# Nanobody mutations against a beta-galactosidase C-terminal domain

The target was the C-terminal domain of beta-galactosidase from Pediococcus pentosaceus.

Target sequence: MDKYSLRDSQIPFENTDAHLSVQVRQDERQKYYFITNYTDNKQIALFKDSYTEMLSGNSLNGSTTLEPYQVIVATKD

Starting nanobody, numbered sequentially along the chain: EVQLVESGGGLVQAGESLRLSCAASGSISGFTYMGWYRQPPGKQREGVAAIIIGGYTLYAESVKGRFAISKANAKNTVYLQMNSLRPEDTAVYYCKVKHRGIYYWGQGTQVTVSS

Predicted structure:
């Protein structure tokens, strides 16, 4: 099934063994990546490419720490 | 094309509240992004609050618990309720929306909070 390869290509960070979940939502032209740390421990996302955190405008193109239960919403550059 | 007019800004004392309005020229039900940004004196424009797809709301850390974004589809208006205002909230506040993949900005409204 292509489902597994498509899901990997949709994950915005390379360390897929992190305890982070990803939901992708989309309007007409933009994907919104909802990234959740579902644990009570800090998690690190190693972003594959250049992403921008919604609202803050912070660049996400390397290591980003998510606090316990934190949600980050990002768009790909 | 979408036209946006902000209103509700002014001069207030610290601790007071203001409600900003962003009136759109047409229906807002098709907007997939509705947000407020501000530009403090001598600083870059920064995001304050947004409603995005699914009705999910986002807030800058500095305003969480004090500001609330909302909308009224019947009035084609997006709101920013600003409570417990501080001198550092002084800025020109801008409305930003997304319609059919295109972003539109208002011209801004000045908010000044004196100590």
């Amino acid at each position: 099934m292509d489902k597994y390869s498509l899901r990997d290509s949709q994950i915005p960070f390379e360390n897929t063994d992190a305890h982070l979940s990803v939901q992708v939502r989309q309007d007409e032209r933009q994907k919104y990546y909802f990234i959740t740390n579902y644990t009570d421990n800090k998690q690190i996302a190693l972003f594959k490419d250049s992403y921008t955190e919604m609202l803050s405008g912070n660049s996400l193109n390397g290591s980003t720490t998510l606090e316990p239960y934190q949600v980050i919403v990002a768009t790909k550059d | 094309e979408v036209q946006l007019v902000e209103s509700g800004g002014g001069l207030v004392q610290a601790g007071e509240s203001l409600r900003l309005s962003c009136a759109a020229s047409g229906s807002i039900s098709g907007f997939t992004y509705m947000g407020w940004y501000r530009q403090p004196p001598g600083k870059q424009r920064e995001g304050v609050a947004a409603i995005i797809i699914g009705g999910y709301t986002l807030y800058a850390e500095s305003v969480k618990g004090r500001f609330a974004i909302s909308k009224a589809n019947a009035k084609n208006t997006v709101y920013l309720q600003m409570n417990s205002l501080r001198p550092e909230d002084t800025a020109v506040y801008y409305c930003k929306v997304k319609h059919r993949g295109i972003y539109y900005w208002g011209q801004g409204t000045q908010v000044t909070v004196s100590s």

All structures and binding effects described here were predicted by computation, not measured.

## Thr32Leu/Tyr59Ser

The Thr32Leu/Tyr59Ser variant's affinity was estimated to be far below that of the baseline, the best design so far, which here was the starting nanobody. Thr32 in CDR1 had hydrogen-bonded to target Asp27, something leucine's side chain cannot do, while Tyr59 in CDR2 had only grazed target Leu55. The variant had no reliable modelled pose, so the lost bond was only a possible cause.

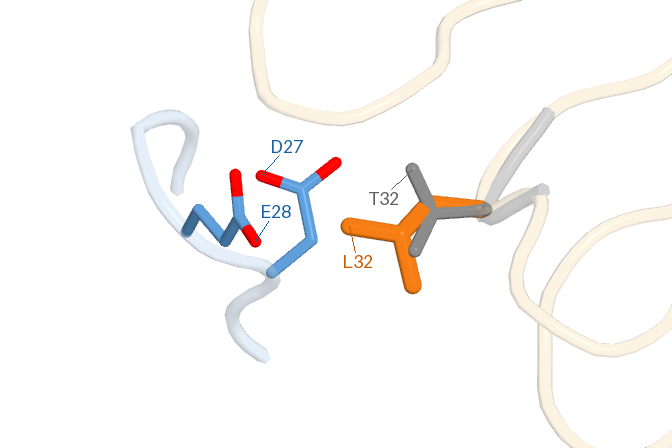
Thr32Leu overlaid on the earlier design's pose near target Asp27 and Glu28, with the old side chain gray, the new one orange and target residues blue. Dashes in these pictures mark polar contacts in a single prediction; the description keeps to bonds found in a majority of the models.

## Ala50Ser/Tyr56Pro/Tyr59Arg

Ala50Ser/Tyr56Pro/Tyr59Arg sharply reduced predicted affinity. In CDR2, Tyr56 had rested against the target's strand residues Phe34 and Val73, whereas Ala50 and Tyr59 just reached target Leu55. The new pose was uncertain, but proline may have both removed aromatic packing and constrained the loop.

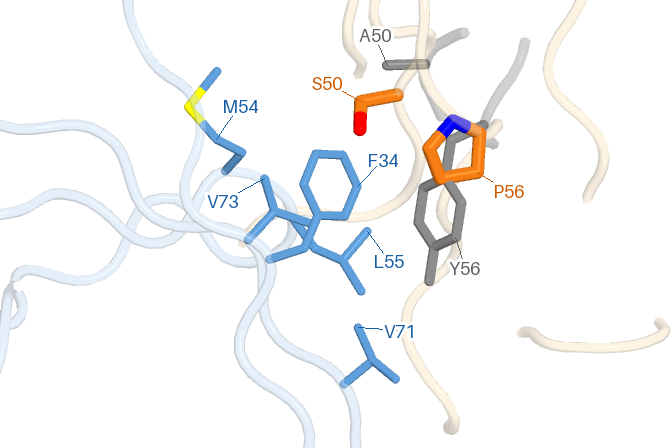
Tyr56Pro and Ala50Ser with target Phe34, Met54, Leu55, Val71 and Val73.

## Phe31Ile/Leu58Met

Phe31Ile/Leu58Met was predicted to bind more loosely than the baseline. Phe31 in CDR1 had made no lasting target contact, and Leu58 in CDR2 had lain against target Met54 and Leu55. Both mutations preserved hydrophobic character, and without a dependable pose the decline went unexplained.

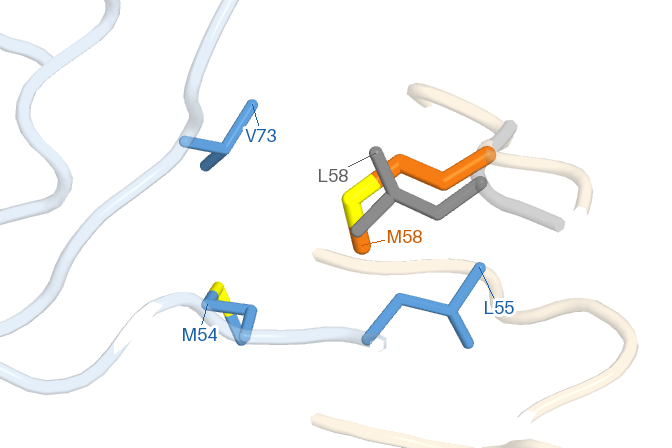
Leu58Met beside target Met54, Leu55 and Val73.

## Thr32Tyr/Ala50Tyr

Estimated affinity for Thr32Tyr/Ala50Tyr fell well below the baseline's. Large rings replaced two small side chains, one bonded to target Asp27 and the other at the edge of target Leu55. Crowding was plausible, although the variant could not be placed with confidence.

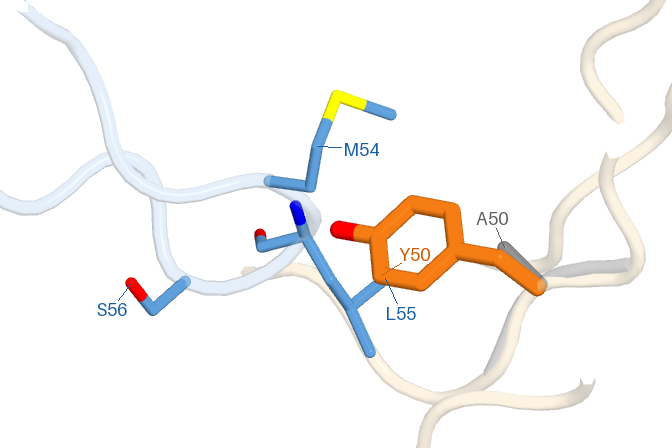
Ala50Tyr overlaid on the earlier design's pose near target Met54, Leu55 and Ser56.

## Tyr59Ser/Gly101Leu

Tyr59Ser/Gly101Leu greatly weakened predicted binding and left the pose unresolved. Tyr59 had only brushed target Leu55, as Gly101 in CDR3 had target Arg29. Such light contacts explained little, though glycine may have allowed a loop shape that leucine disfavors.

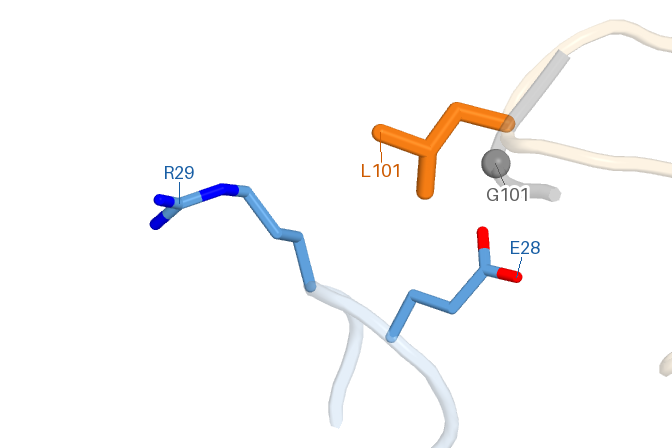
Gly101Leu near target Glu28 and Arg29.

## Thr32His/Ala50Ile/Tyr59Ile

Thr32His/Ala50Ile/Tyr59Ile was modelled as a looser binder than the baseline. His32 stayed against target Asp27 but exchanged the hydrogen bond there for a backbone-mediated one with target Tyr32. Ile50 gained packing with target Met54 and Leu55, and Ile59 remained peripheral.

Elsewhere, binder Leu58 lost target Met54, binder Lys98 lost its bond to target Gln30, and binder Arg100 approached the like-charged target Arg29. These costs may have outweighed the added packing.

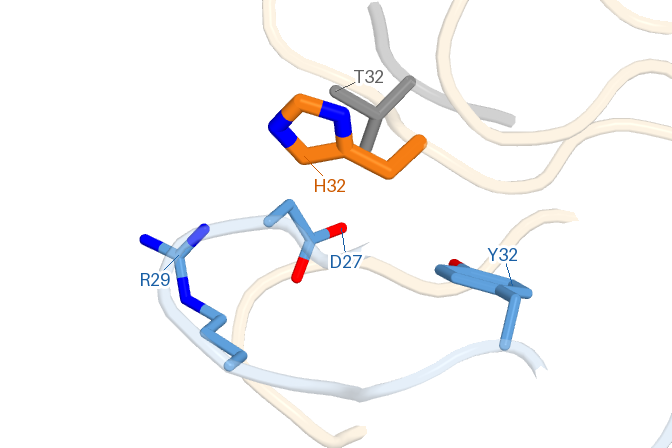
Thr32His with target Asp27, Arg29 and Tyr32.

## Thr32His/Ile53Met/Tyr56Lys

The estimate for Thr32His/Ile53Met/Tyr56Lys was much lower in affinity than the baseline, with no trustworthy pose. Besides altering the contact with target Asp27, the mutations replaced CDR2's Ile53, which had nestled among target Arg25, Gln26, Asp27 and Tyr32. Lys56 also put a charge where a ring had covered target Phe34 and Val73, probably a poor match for that nonpolar patch.

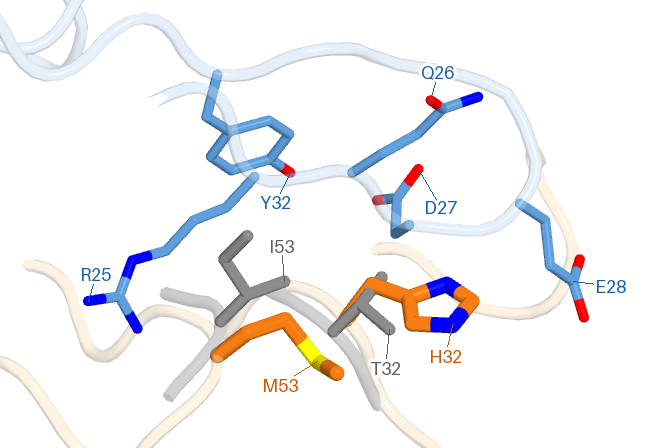
Ile53Met and Thr32His overlaid on the earlier design's pose near target Arg25, Gln26, Asp27, Glu28 and Tyr32.

## Ile53Leu/Gly55Asp/Leu58Gln

Ile53Leu/Gly55Asp/Leu58Gln enhanced predicted affinity and became the new baseline. Leu53 kept target Arg25 and Tyr32, left Gln26 and Asp27, and reached Phe34, which binder Ile52 no longer contacted. Asp55 formed a salt bridge with target Arg25, where glycine had offered no stable interaction. Gln58 traded packing against target Met54 and Leu55 for a hydrogen bond to the backbone of target Val71. Binder Lys98 also gained a bond to target Tyr32.

CDR2 thus appeared to match both the polar and nonpolar groups of the target's strands, though no single mutation could be credited.

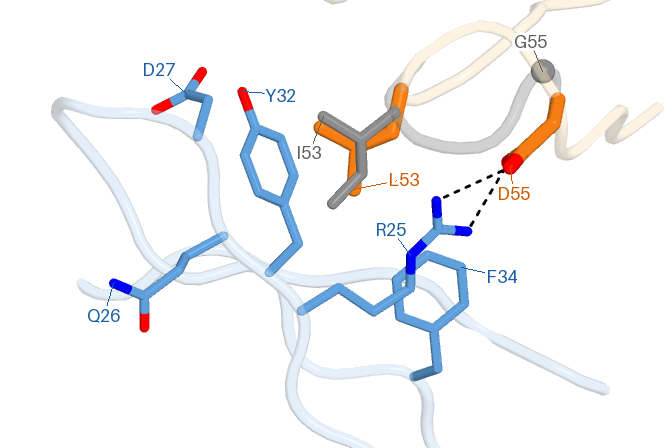
Ile53Leu and Gly55Asp with target Arg25, Gln26, Asp27, Tyr32 and Phe34.

## Leu53Ile/Tyr59Arg/Arg100Leu

Leu53Ile/Tyr59Arg/Arg100Leu was expected to bind less tightly than the new baseline. Ile53 gained a backbone hydrogen bond with target Arg25 but lost Phe34, and Arg59 scarcely met target Leu55, like the tyrosine before it. In CDR3, the backbone bond from position 100 moved from target Arg29 to Glu28. Either rearrangement could have contributed, despite new packing between binder Ile52 and target Met54.

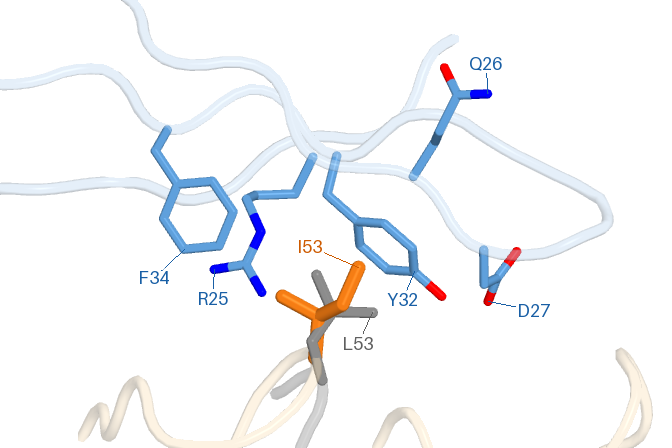
Leu53Ile with target Arg25, Gln26, Asp27, Tyr32 and Phe34.

## Asp55Trp/Arg100Asp

Asp55Trp/Arg100Asp had a lower estimated affinity than the baseline. Trp55 gave up the salt bridge to target Arg25 and found no steady partner. Asp100 kept the backbone bond to target Arg29 and added a salt bridge with it. One reading was that a charge pair on this loop could not replace the one at the strand residue Arg25.

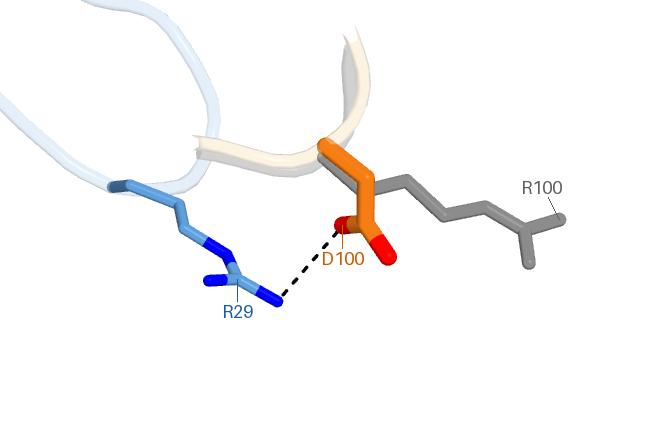
Arg100Asp beside target Arg29.

## Tyr33His/Gly101Tyr

Tyr33His/Gly101Tyr reduced predicted affinity substantially. His33 in CDR1 still lay against target Met54, and Tyr101 made fuller contact with target Arg29 than glycine had. Binder Ile52 shifted from target Tyr32 to Met54, while binder Thr32 gained a bond to target Tyr32. These contacts did not account for so large a drop.

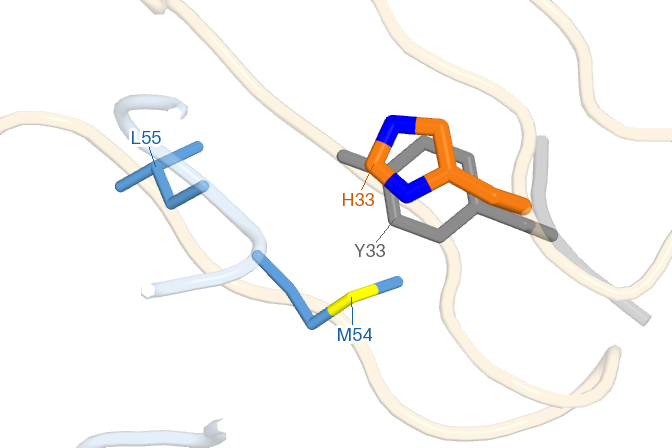
Tyr33His near target Met54 and Leu55.

## Lys98Leu/His99Asn

Lys98Leu/His99Asn was predicted to bind more tightly and was carried forward as the baseline. Lys98 in CDR3 had formed a salt bridge with target Asp27 and hydrogen bonds with Gln30 and Tyr32, whereas Leu98 only skimmed target Gln30, Tyr32 and Met54. Neither residue at position 99 held a target contact. Binder Thr32 switched its hydrogen bond from target Asp27 to Tyr32, and binder Ile52 lost contact with that tyrosine.

The contacts did not explain the gain. Possibly, stripping water from the lysine had cost more than its bonds repaid, but the two mutations were never separated.

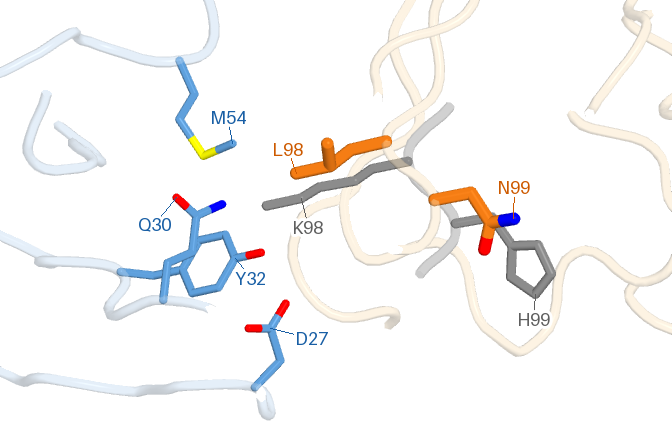
Lys98Leu and His99Asn with target Asp27, Gln30, Tyr32 and Met54.

## Tyr33Phe/Arg100Asn/Gly101Trp

The affinity of Tyr33Phe/Arg100Asn/Gly101Trp was estimated to be far lower than the baseline's. Phe33 kept its packing with target Met54 but, lacking a hydroxyl, lost the hydrogen bond to that residue's backbone. Asn100 lost both the backbone bond and the packing with target Arg29. Trp101 settled against target Asp27 and Arg29, while binder Thr32 came away from Asp27. The new ring apparently failed to compensate for these losses.

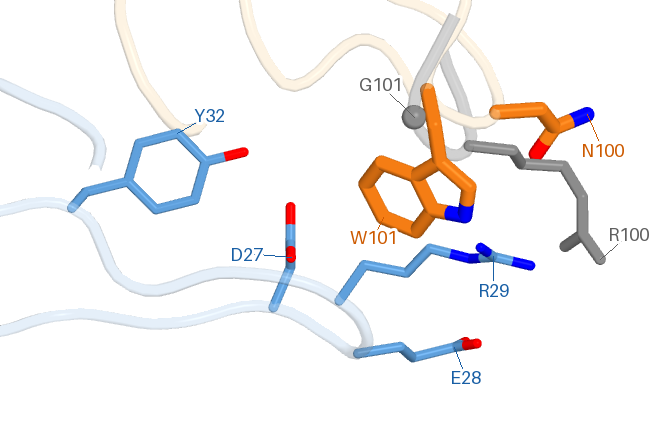
Gly101Trp and Arg100Asn with target Asp27, Glu28, Arg29 and Tyr32.

## Leu53Tyr/Leu98Pro

Leu53Tyr/Leu98Pro caused a large fall in predicted affinity, and no convincing pose emerged. Leu53 had fitted among target Arg25, Tyr32 and Phe34, a space perhaps too tight for tyrosine. Leu98 had touched the target only lightly, but proline could have distorted CDR3.

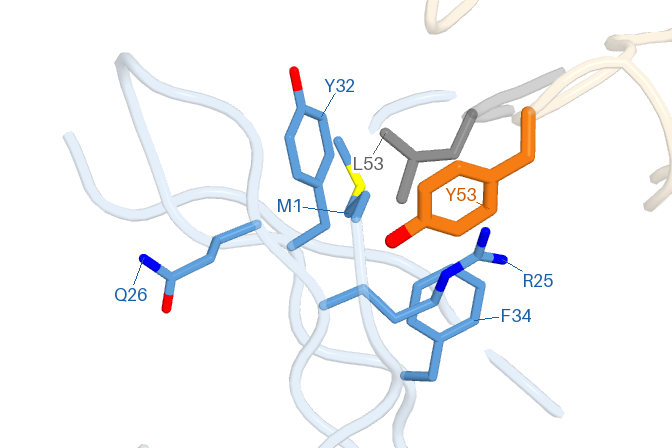
Leu53Tyr overlaid on the earlier design's pose near target Met1, Arg25, Gln26, Tyr32 and Phe34.

## Tyr33Ile/Tyr56Val/Arg100Tyr

Tyr33Ile/Tyr56Val/Arg100Tyr was modelled as much looser than the baseline, in an uncertain pose. The mutations replaced three interface residues: Tyr33 at target Met54, Tyr56 at target Phe34 and Val73, and Arg100 at target Arg29. Isoleucine and valine probably lacked the reach of the tyrosine rings, and isoleucine had no hydroxyl to offer the target backbone.

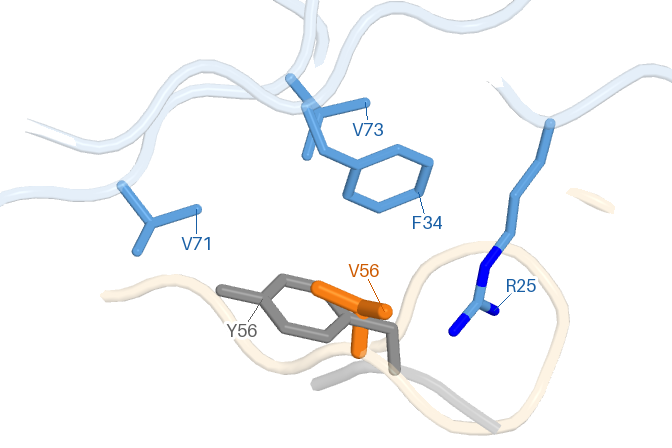
Tyr56Val with target Arg25, Phe34, Val71 and Val73.

## Asp55Pro/Leu98Thr/Tyr103Phe

Estimated affinity for Asp55Pro/Leu98Thr/Tyr103Phe was well below the baseline's. Proline removed the charge that had paired with target Arg25 and may have strained CDR2. In CDR3, Leu98 and Tyr103 had made only marginal contacts, both including target Met54. With no reliable pose, the mutations' contributions remained unclear.

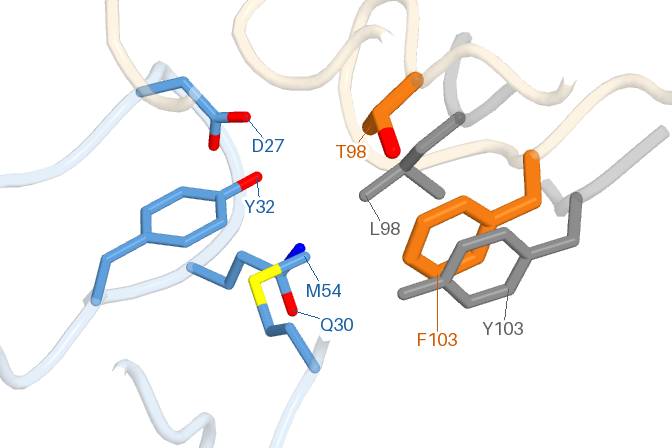
Leu98Thr and Tyr103Phe with target Asp27, Gln30, Tyr32 and Met54.

## Asp55Gly/Gln58Leu

Asp55Gly/Gln58Leu, which restored two starting residues, lowered predicted affinity. The salt bridge to target Arg25 and the bond to the target Val71 backbone disappeared, while Leu58 leaned against target Met54, Leu55 and Val73. Binder Ala50 and Ile52 gained packing, and binder Thr32 moved its bond from target Tyr32 to Glu28, but binder Tyr33 lost both interactions with target Met54.

Because Leu53 was retained, this comparison supported Asp55 and Gln58 as a pair, without distinguishing between them.

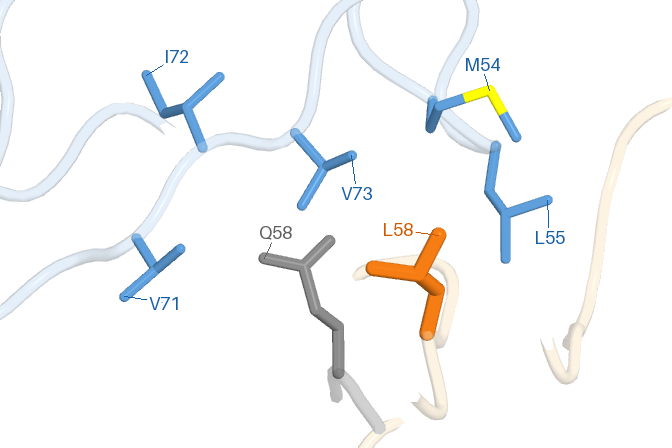
Gln58Leu with target Met54, Leu55, Val71, Ile72 and Val73.

## Leu53Tyr/Asp55Pro/Gly101Leu

Leu53Tyr/Asp55Pro/Gly101Leu was expected to bind far more weakly than the baseline and could not be positioned reliably. It enlarged the residue beside target Tyr32 and Phe34, removed the partner of target Arg25, and replaced the glycine near target Arg29. Crowding, lost charge pairing and loop strain were all possible causes.

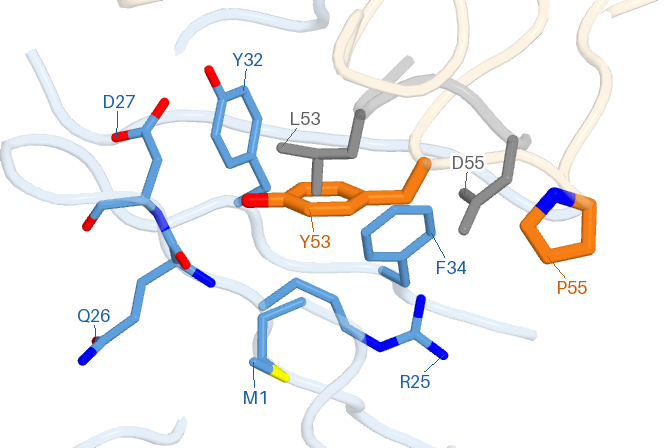
Leu53Tyr and Asp55Pro with target Met1, Arg25, Gln26, Asp27, Tyr32 and Phe34.

## Final design

The best design carried Ile53Leu/Gly55Asp/Leu58Gln/Lys98Leu/His99Asn. Its predicted binding was much stronger than the starting nanobody's, and its interface was modelled with confidence.

Final sequence: EVQLVESGGGLVQAGESLRLSCAASGSISGFTYMGWYRQPPGKQREGVAAIILGDYTQYAESVKGRFAISKANAKNTVYLQMNSLRPEDTAVYYCKVLNRGIYYWGQGTQVTVSS

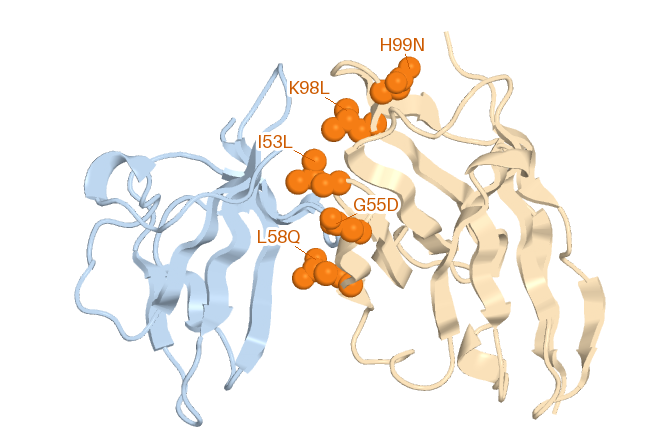
The whole final complex, with the target pale blue, the binder pale orange and side chains that differ from the start as orange spheres.

## What the predictions favored

On the target's strands, the predictions favored a CDR2 with hydrophobic packing flanked by polar contacts. Binder Leu53 fitted among target Arg25, Tyr32 and Phe34, the Tyr56 ring covered target Phe34 and Val73, and Ile52 met target Val73 and Met54. Alongside them, an acid at binder position 55 paired with target Arg25, and an amide at 58 bonded to the target Val71 backbone.

The target's loops were held by binder Tyr33 and framework Tyr37, both bonded to the backbone of target Met54, with Tyr37 also reaching that of Leu55. A small polar Thr32 sat against target Asp27 and bonded to target Tyr32, while binder Arg100 engaged target Arg29. Leu98 with Asn99 was preferred to the original pair, despite the lost salt bridge.

The predictions disfavored variants that replaced binder Tyr33, Tyr56 or Arg100, enlarged Thr32, Ala50 or Gly101, put tyrosine at 53, removed Asp55, or introduced proline into the binding loops. Every variant combined mutations, so these preferences for individual positions remained inferences.